The target was a putative acyltransferase from Paracoccaceae with an acyl-CoA N-acyltransferase domain. Its binding site spanned several strands, an adjoining helix, nearby loops and the C-terminus of the chain shown.

Target sequence: MSDPDLHVVEQIDGAKGRYTIRTGEGAAEMTFSIASPVLRIVDHTQVPRSLQGRGVGRALFRHLVTQARAEGFRVVPLCPFVSAQLSRHIEDADLFQI

Starting design, a 72-residue minibinder: SNFIKMFLKAFKDPVKQVAKEDFPVEDLERMYEWFQLAYKKYKEEGLLSEEDIKEFEELLERFKKILEEKRN

Predicted starting complex, target first:
């Protein structure tokens, strides 16, 4: 299900980065640390109440997976949302590192 | 050990988030099990200094206490 308001913007500053979805009702974000060129630690996902129920968190997760496959990095899933998505999406398990 | 330091720094965020937000208990249980597996693995691989072990165990204990409070 696509929603034109679910456009993801990536920002990287040094070893820190974020994926953001901005709408007229607020912004959601997922933050990560770049531990190496092939490893990112995802530590926080925030979806404000105004954006809940619109698939915004799932869109952030899908973007993370897409970028990991395209850029060849794996993910350490430290935030509760990403951890929960992994348990529900076994097809993406190869991207996640303990 | 740069990875372990980044991991432990990042681990503080999920501990804060689960204390403040309402997540299904079963998701937190799986997450706690995952953190315990990570601890065992990194310790067995010799990646954790004595200071890292102390910090990791403190974060695990804080997460466990939050999980126990949500089970009640």
């Amino acid at each position: 299900m696509s929603d034109p308001d679910l456009h993801v913007v990536e920002q990287i500053d040094g070893a820190k980065g974020r994926y953001t979805i901005r709408t007229g009702e607020g912004a959601a974000e997922m933050t990560f640390s770049i531990a190496s060129p092939v490893l990112r630690i995802v530590d926080h996902t925030q979806v404000p109440r105004s954006l809940q129920g619109r698939g915004v968190g799932r869109a952030l997760f899908r973007h993370l997976v897409t970028q990991a496959r395209a850029e060849g990095f794996r993910v350490v899933p430290l935030c509760p949302f990403v951890s929960a998505q992994l348990s529900r999406h076994i097809e993406d398990a190869d991207l996640f590192q303990i | 050990s740069n990875f372990i330091k980044m991991f432990l720094k990042a681990f503080k965020d999920p501990v804060k988030q689960v204390a403040k937000e309402d997540f299904p208990v079963e998701d937190l249980e799986r997450m706690y099990e995952w953190f315990q597996l990570a601890y065992k693995k990194y310790k067995e691989e010799g990646l954790l200094s004595e200071e890292d072990i102390k910090e990791f165990e403190e974060l695990l204990e804080r997460f466990k206490k939050i999980l126990e409070e949500k089970r009640n």

All structures and outcomes were computed rather than measured, with each effect inferred by comparing predicted interfaces. Each step mutated the best design so far, called the template. Initially, the binder's first helix lay mainly along the target's strands, while its second faced the target's helix and terminal Ile98.

## Step 1: Ala10Ile

On introducing Ala10Ile, predicted binding went down sharply. Ala10, in the binder's first helix, had rested against target Asp43, and with isoleucine there the binder could not be placed reliably. The larger, branched side chain probably did not fit so close to the strand. The template was kept.

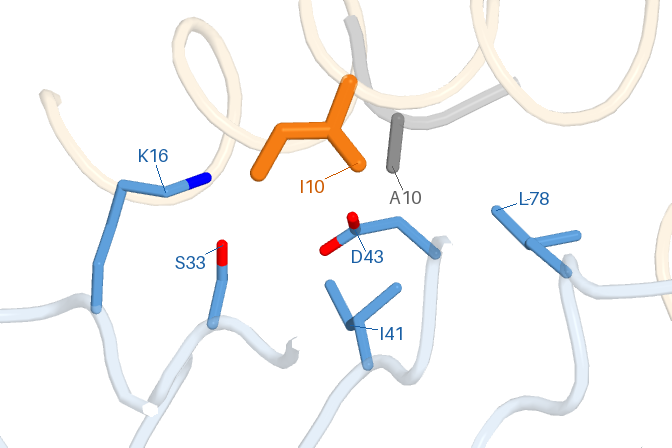
Ala10Ile, with the old side chain in gray, the new one in orange, and target Lys16, Ser33, Ile41, Asp43 and Leu78 in blue. Dashes in these pictures mark polar contacts in a single prediction; the text follows the consensus of the predictions, so the two can differ.

## Step 2: Phe3Val and Met6Leu

Phe3Val and Met6Leu in the binder greatly weakened modelled binding and were discarded. In the first helix, Phe3 had covered the hydrophobic target residues Leu39, Ile41 and Val76, and Met6 had lain against target Ser33 and Ala35. No dependable complex emerged for the variant. The shorter, branched replacements may have lacked the necessary reach, although their effects were not separated.

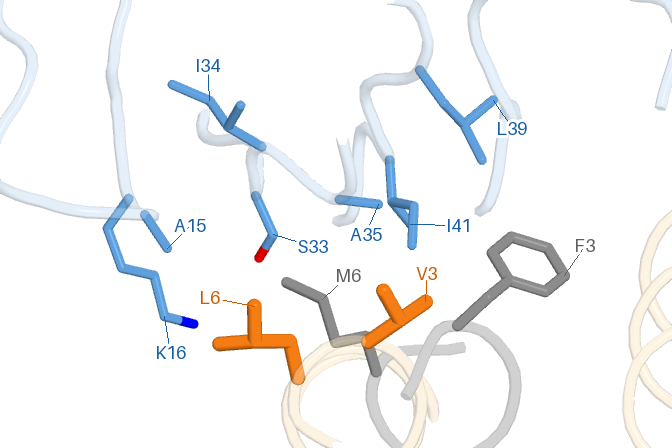
Phe3Val and Met6Leu near target Ser33, Ile34, Ala35, Leu39 and Ile41.

## Step 3: Arg30Asn and Met31Ile

Against the template, Arg30Asn with Met31Ile was predicted to lose heavily on binding. In the binder's second helix, Arg30 had touched target Ser87, close to the like charge of target Arg88, while Met31 had contacted target Cys79, Pro80 and Ser83. The variant's placement was uncertain. Any relief of repulsion may have been outweighed by poorer packing or asparagine's low helix propensity. Neither mutation was kept.

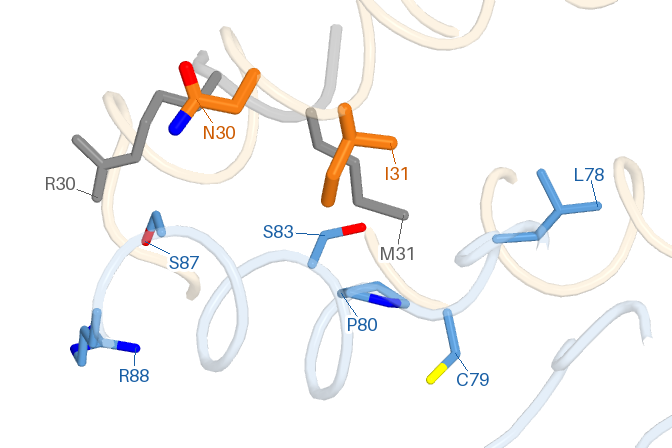
Arg30Asn and Met31Ile beside target Cys79, Pro80, Ser83, Ser87 and Arg88.

## Step 4: Asp13Ser

With Asp13Ser, the binder's computed affinity rose substantially. Asp13 in the first helix had held a negative charge near target Asp43. Serine removed that charge, fitted against Asp43 and formed hydrogen bonds to its backbone and to target His44. A small, neutral hydroxyl group apparently suited this polar stretch of strand. The variant became the template.

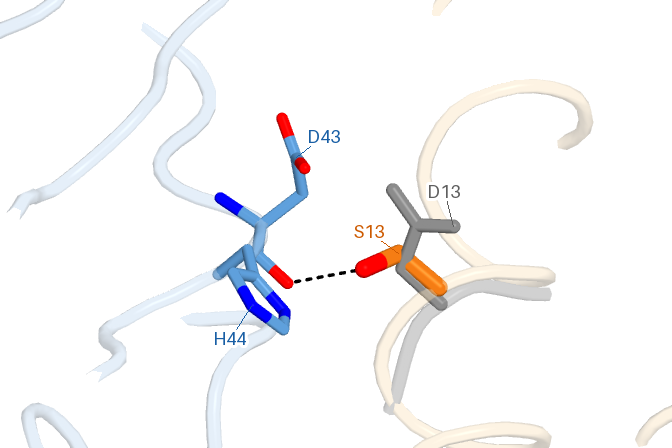
Asp13Ser with target Asp43 and His44.

## Step 5: Ser13Gln and Ala38Ile

Predicted engagement of the target by the Ser13Gln and Ala38Ile variant waned markedly. Binder Gln13 still touched target Asp43 but made neither of serine's hydrogen bonds, perhaps because it was too long. In the second helix, Ile38 met target Ile98 more fully than alanine had, while binder Tyr42 lost that contact. Binder Phe3 and Trp34 also parted from target Val76, although Met6 reached target Ile41. Neither mutation could be blamed alone, and both were dropped.

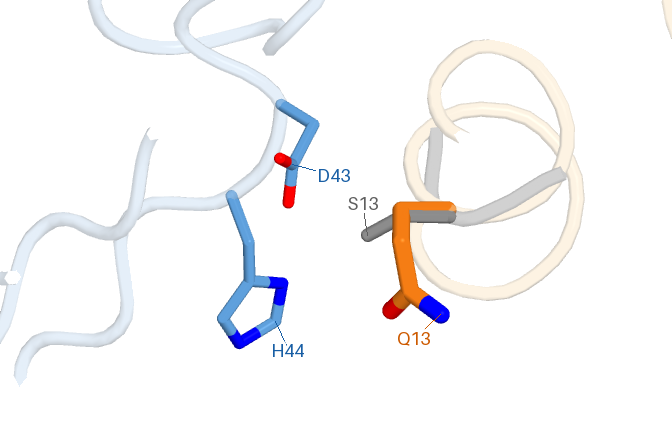
Ser13Gln with target Asp43 and His44.

## Step 6: Met6Lys and Pro14Val

The Met6Lys and Pro14Val variant was expected to bind far worse, and the template stood. In the template's first helix, Met6 lay against target Ile34 and Ala35, and Pro14 against target Leu78. The variant gave no reliable bound arrangement. A charge on a nonpolar surface, or an altered local shape without proline, could have been responsible.

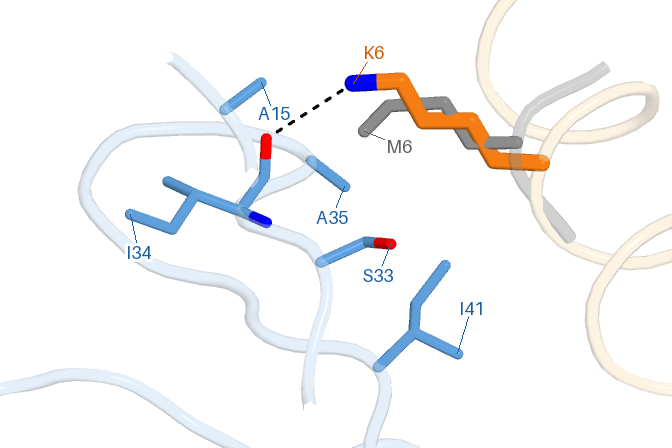
Met6Lys among target Ala15, Ser33, Ile34, Ala35 and Ile41.

## Step 7: Lys9Asp

After Lys9Asp, predicted binding stayed about level. The charge reversal in the first helix replaced a like-charge pairing with target Lys16 by a salt bridge. That apparently brought little net benefit, as is common for ion pairs that compete with water. The template retained Lys9.

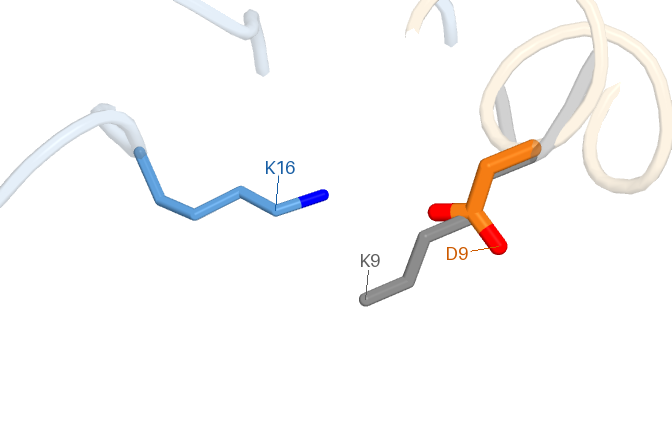
Lys9Asp with target Lys16.

## Step 8: Glu21Ala and Leu37Val

Glu21Ala and Leu37Val in the binder weakened computed binding and were not retained. Loop residue Glu21 had only grazed target Gln46, and alanine made no lasting contact. Val37 in the second helix sat more firmly against target Ile98, whose backbone gained a hydrogen bond from binder Lys41.

In the binder's first helix, Ser13 lost its bond to target His44, and Ala10 left target Asp43. Binder Gln17 switched its backbone partner from target Thr45 to Asp43 and touched target Pro80. The losses along the strand may have outweighed the gains.

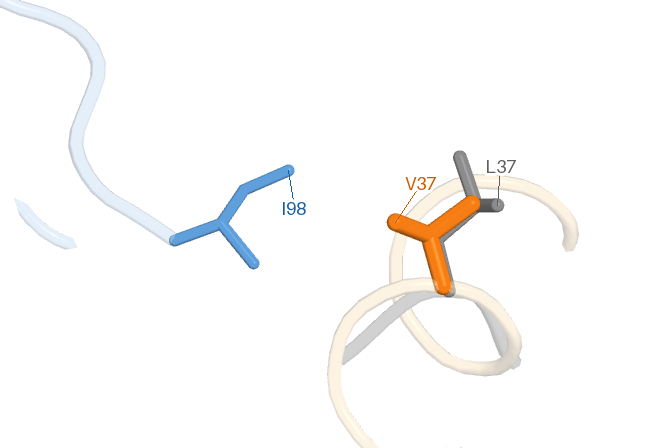
Leu37Val with target Ile98.

## Step 9: Glu21Gln

Against the template, Glu21Gln lost on predicted binding and was set aside. The neutral loop residue found no stable partner on the target. As in the preceding step, binder Ser13 lost its bond to target His44, and binder Gln17 shifted from target Thr45 to Asp43. This suggested that glutamate indirectly supported the neighbouring hydrogen bonds.

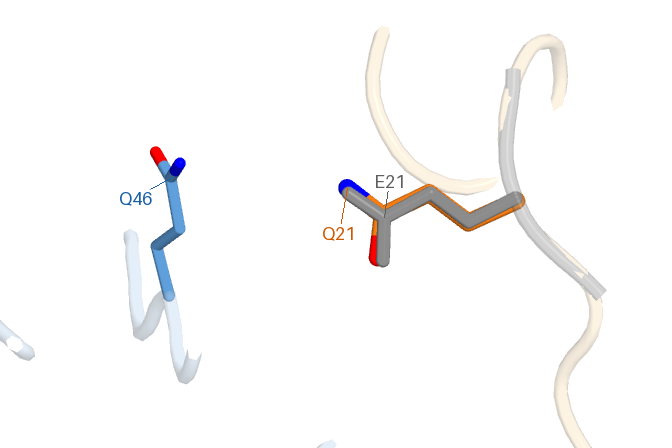
Glu21Gln with target Gln46.

## Step 10: Glu21Lys

With Glu21Lys, modelled affinity fell steeply. Although the binder's glutamate had merely brushed target Gln46, reversing its charge left no well-defined complex. This fitted a preference for an acidic side chain, which that faint contact did not itself explain. Glu21 remained.

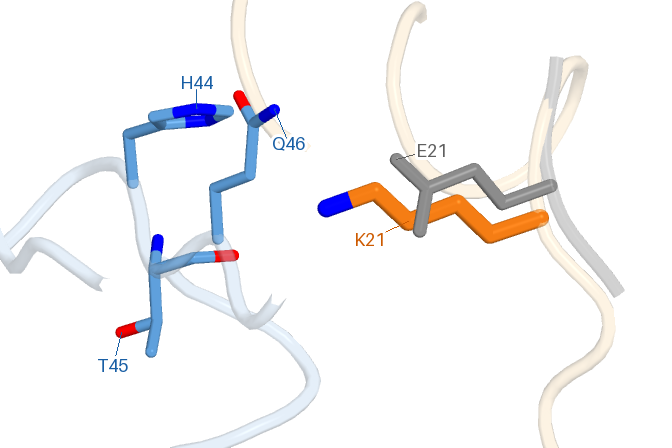
Glu21Lys near target His44, Thr45 and Gln46.

## Step 11: Phe35Asp

Computed engagement of the target by the Phe35Asp variant declined severely. Phe35 in the second helix had pressed against target Leu78, and the variant could not be positioned with confidence. A short, charged side chain was probably a poor substitute for an aromatic ring beside leucine. The template was unchanged.

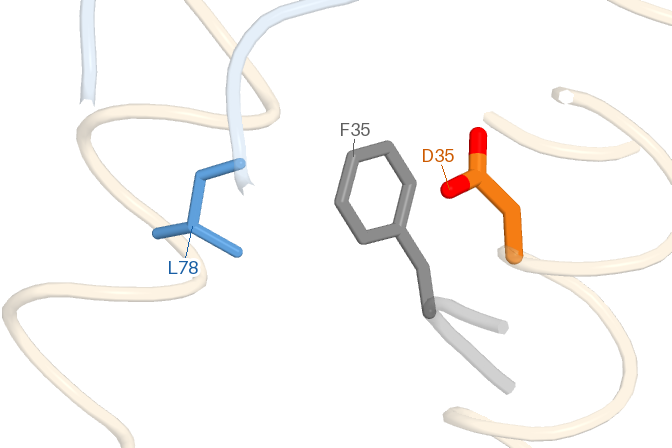
Phe35Asp with target Leu78.

## Step 12: Lys41Arg

The Lys41Arg variant was predicted to bind worse and was not carried forward. At this second-helix position, both side chains were positively charged and both contacted target Ile98, so the contacts left the decline unexplained.

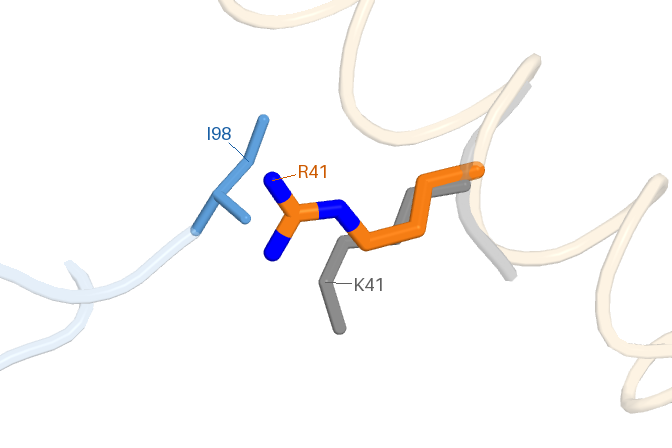
Lys41Arg with target Ile98.

## Step 13: Phe7Tyr

On introducing Phe7Tyr, predicted binding went up, and the variant became the template. Tyrosine preserved the first helix's aromatic contact with target Val76 and Leu78. Meanwhile, binder Trp34 lost contact with those two residues, and binder Lys41 with target Ile98. The added hydroxyl showed no hydrogen bond to the target, and the contacts did not account for the gain.

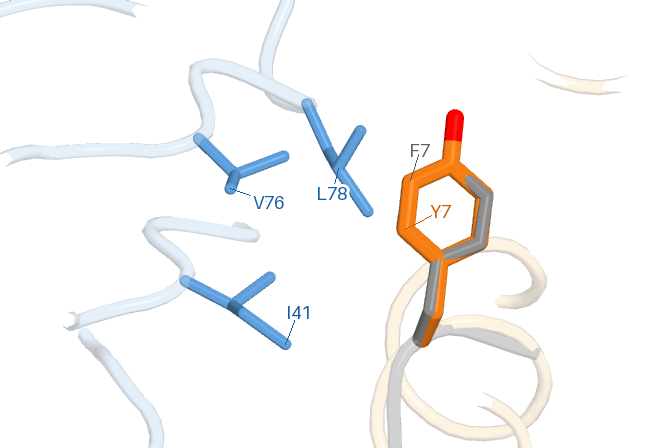
Phe7Tyr beside target Ile41, Val76 and Leu78.

## Step 14: Phe23Met

Phe23Met in the binder weakened modelled binding. The loop residue still touched target Pro80, while binder Gln17 exchanged its contact with target His44 for one with Pro80. A flat aromatic ring may have matched the proline ring better than flexible methionine did. Phe23 was kept.

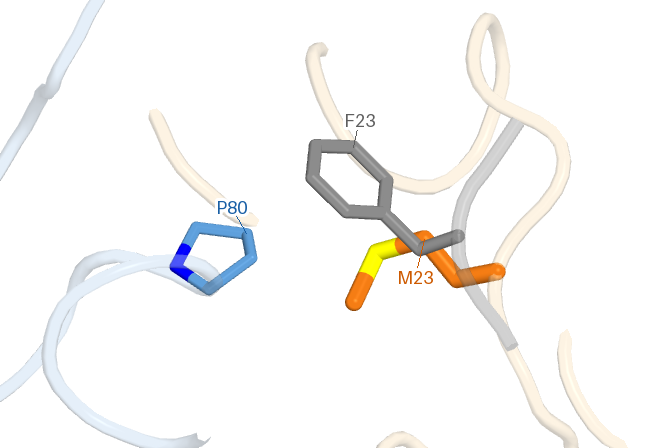
Phe23Met with target Pro80.

## Step 15: Gln17Ser and Met31Gln

Against the template, Gln17Ser with Met31Gln was predicted to win on binding, and both were adopted. In the second helix, Met31 had offered only packing, against target Cys79, Pro80 and Ser83. Gln31 formed hydrogen bonds to target Ser83 and the backbone of Pro77 and Leu78, while resting against Leu78 and Pro80. In the first helix, Ser17 gave up glutamine's bond to target Thr45 and scarcely reached target His44.

Binder Ser13 gained a further bond to target Asp43, binder Glu21 replaced it as the partner of His44, and binder Leu28 met Pro80. Binder Ala10 lost its contact with Asp43, and binder Arg30 a bond to target Ser87. The Gln31 amide was a plausible source of the improvement, but neither mutation was tested alone.

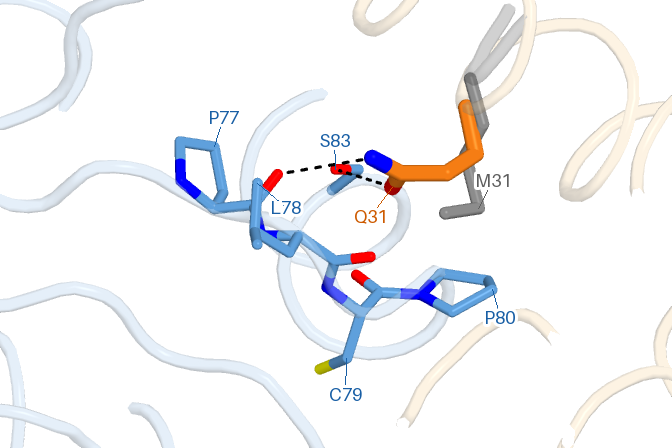
Met31Gln among target Pro77, Leu78, Cys79, Pro80 and Ser83.

## Step 16: Pro14Ala and Arg62Glu

With Pro14Ala and Arg62Glu, expected affinity fell, and the template was retained. Binder Pro14 had fitted against target Asp43 and Leu78, which alanine hardly reached. The hydrogen bonds from binder Ser13 and Gln31 to the respective backbones of those residues also disappeared. Position 62, in the binder's third helix, made no persistent target contact in either form. Loss of proline was therefore the likelier cause, though it was not isolated.

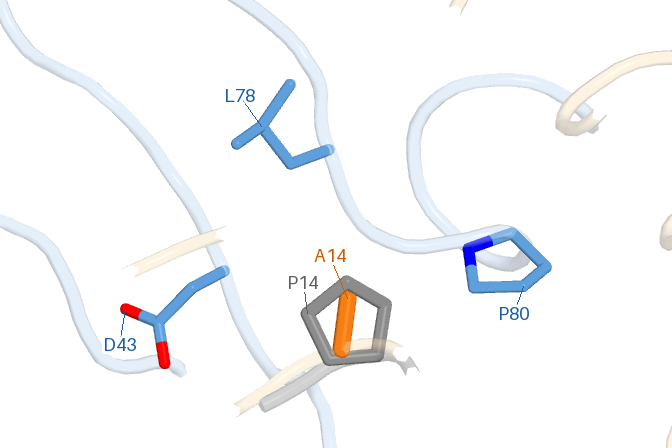
Pro14Ala near target Asp43, Leu78 and Pro80.

## Final design and target preferences

The best design came from step 15 and carried Phe7Tyr, Asp13Ser, Gln17Ser and Met31Gln. It was predicted to bind far better than the starting design, with a confidently modelled interface.

Final sequence: SNFIKMYLKAFKSPVKSVAKEDFPVEDLERQYEWFQLAYKKYKEEGLLSEEDIKEFEELLERFKKILEEKRN

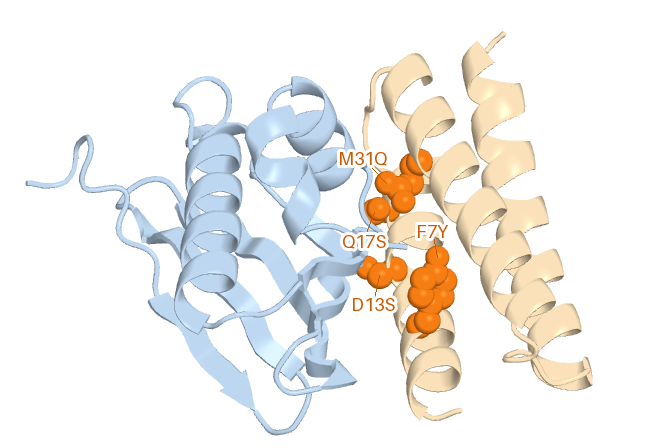
The final complex, with the target in pale blue, the binder in pale orange and side chains that differ from the start as orange spheres.

The predictions favored a broad hydrophobic surface combined with well-placed hydrogen bonds. Binder Phe3, Met6, Tyr7, Pro14 and Phe35 covered the target's strands and Leu78, with tyrosine preferred to phenylalanine at position 7. Binder Val18, Phe23 and Leu28 gathered around target Pro80, with an aromatic ring preferred at 23, while binder Trp34, Leu37, Lys41 and Tyr42 met target Ile98. Among the binder's polar positions, the predictions favored a small hydroxyl side chain at 13, glutamate at 21, and glutamine at 31 together with serine at 17.

They disfavored a negative charge at binder position 13 or 35, a bulky branched residue at 10, a neutral or positive residue at 21, and arginine at 41. Replacing binder Phe3, Met6 or Pro14 was also disfavored, although that evidence came only from paired mutations.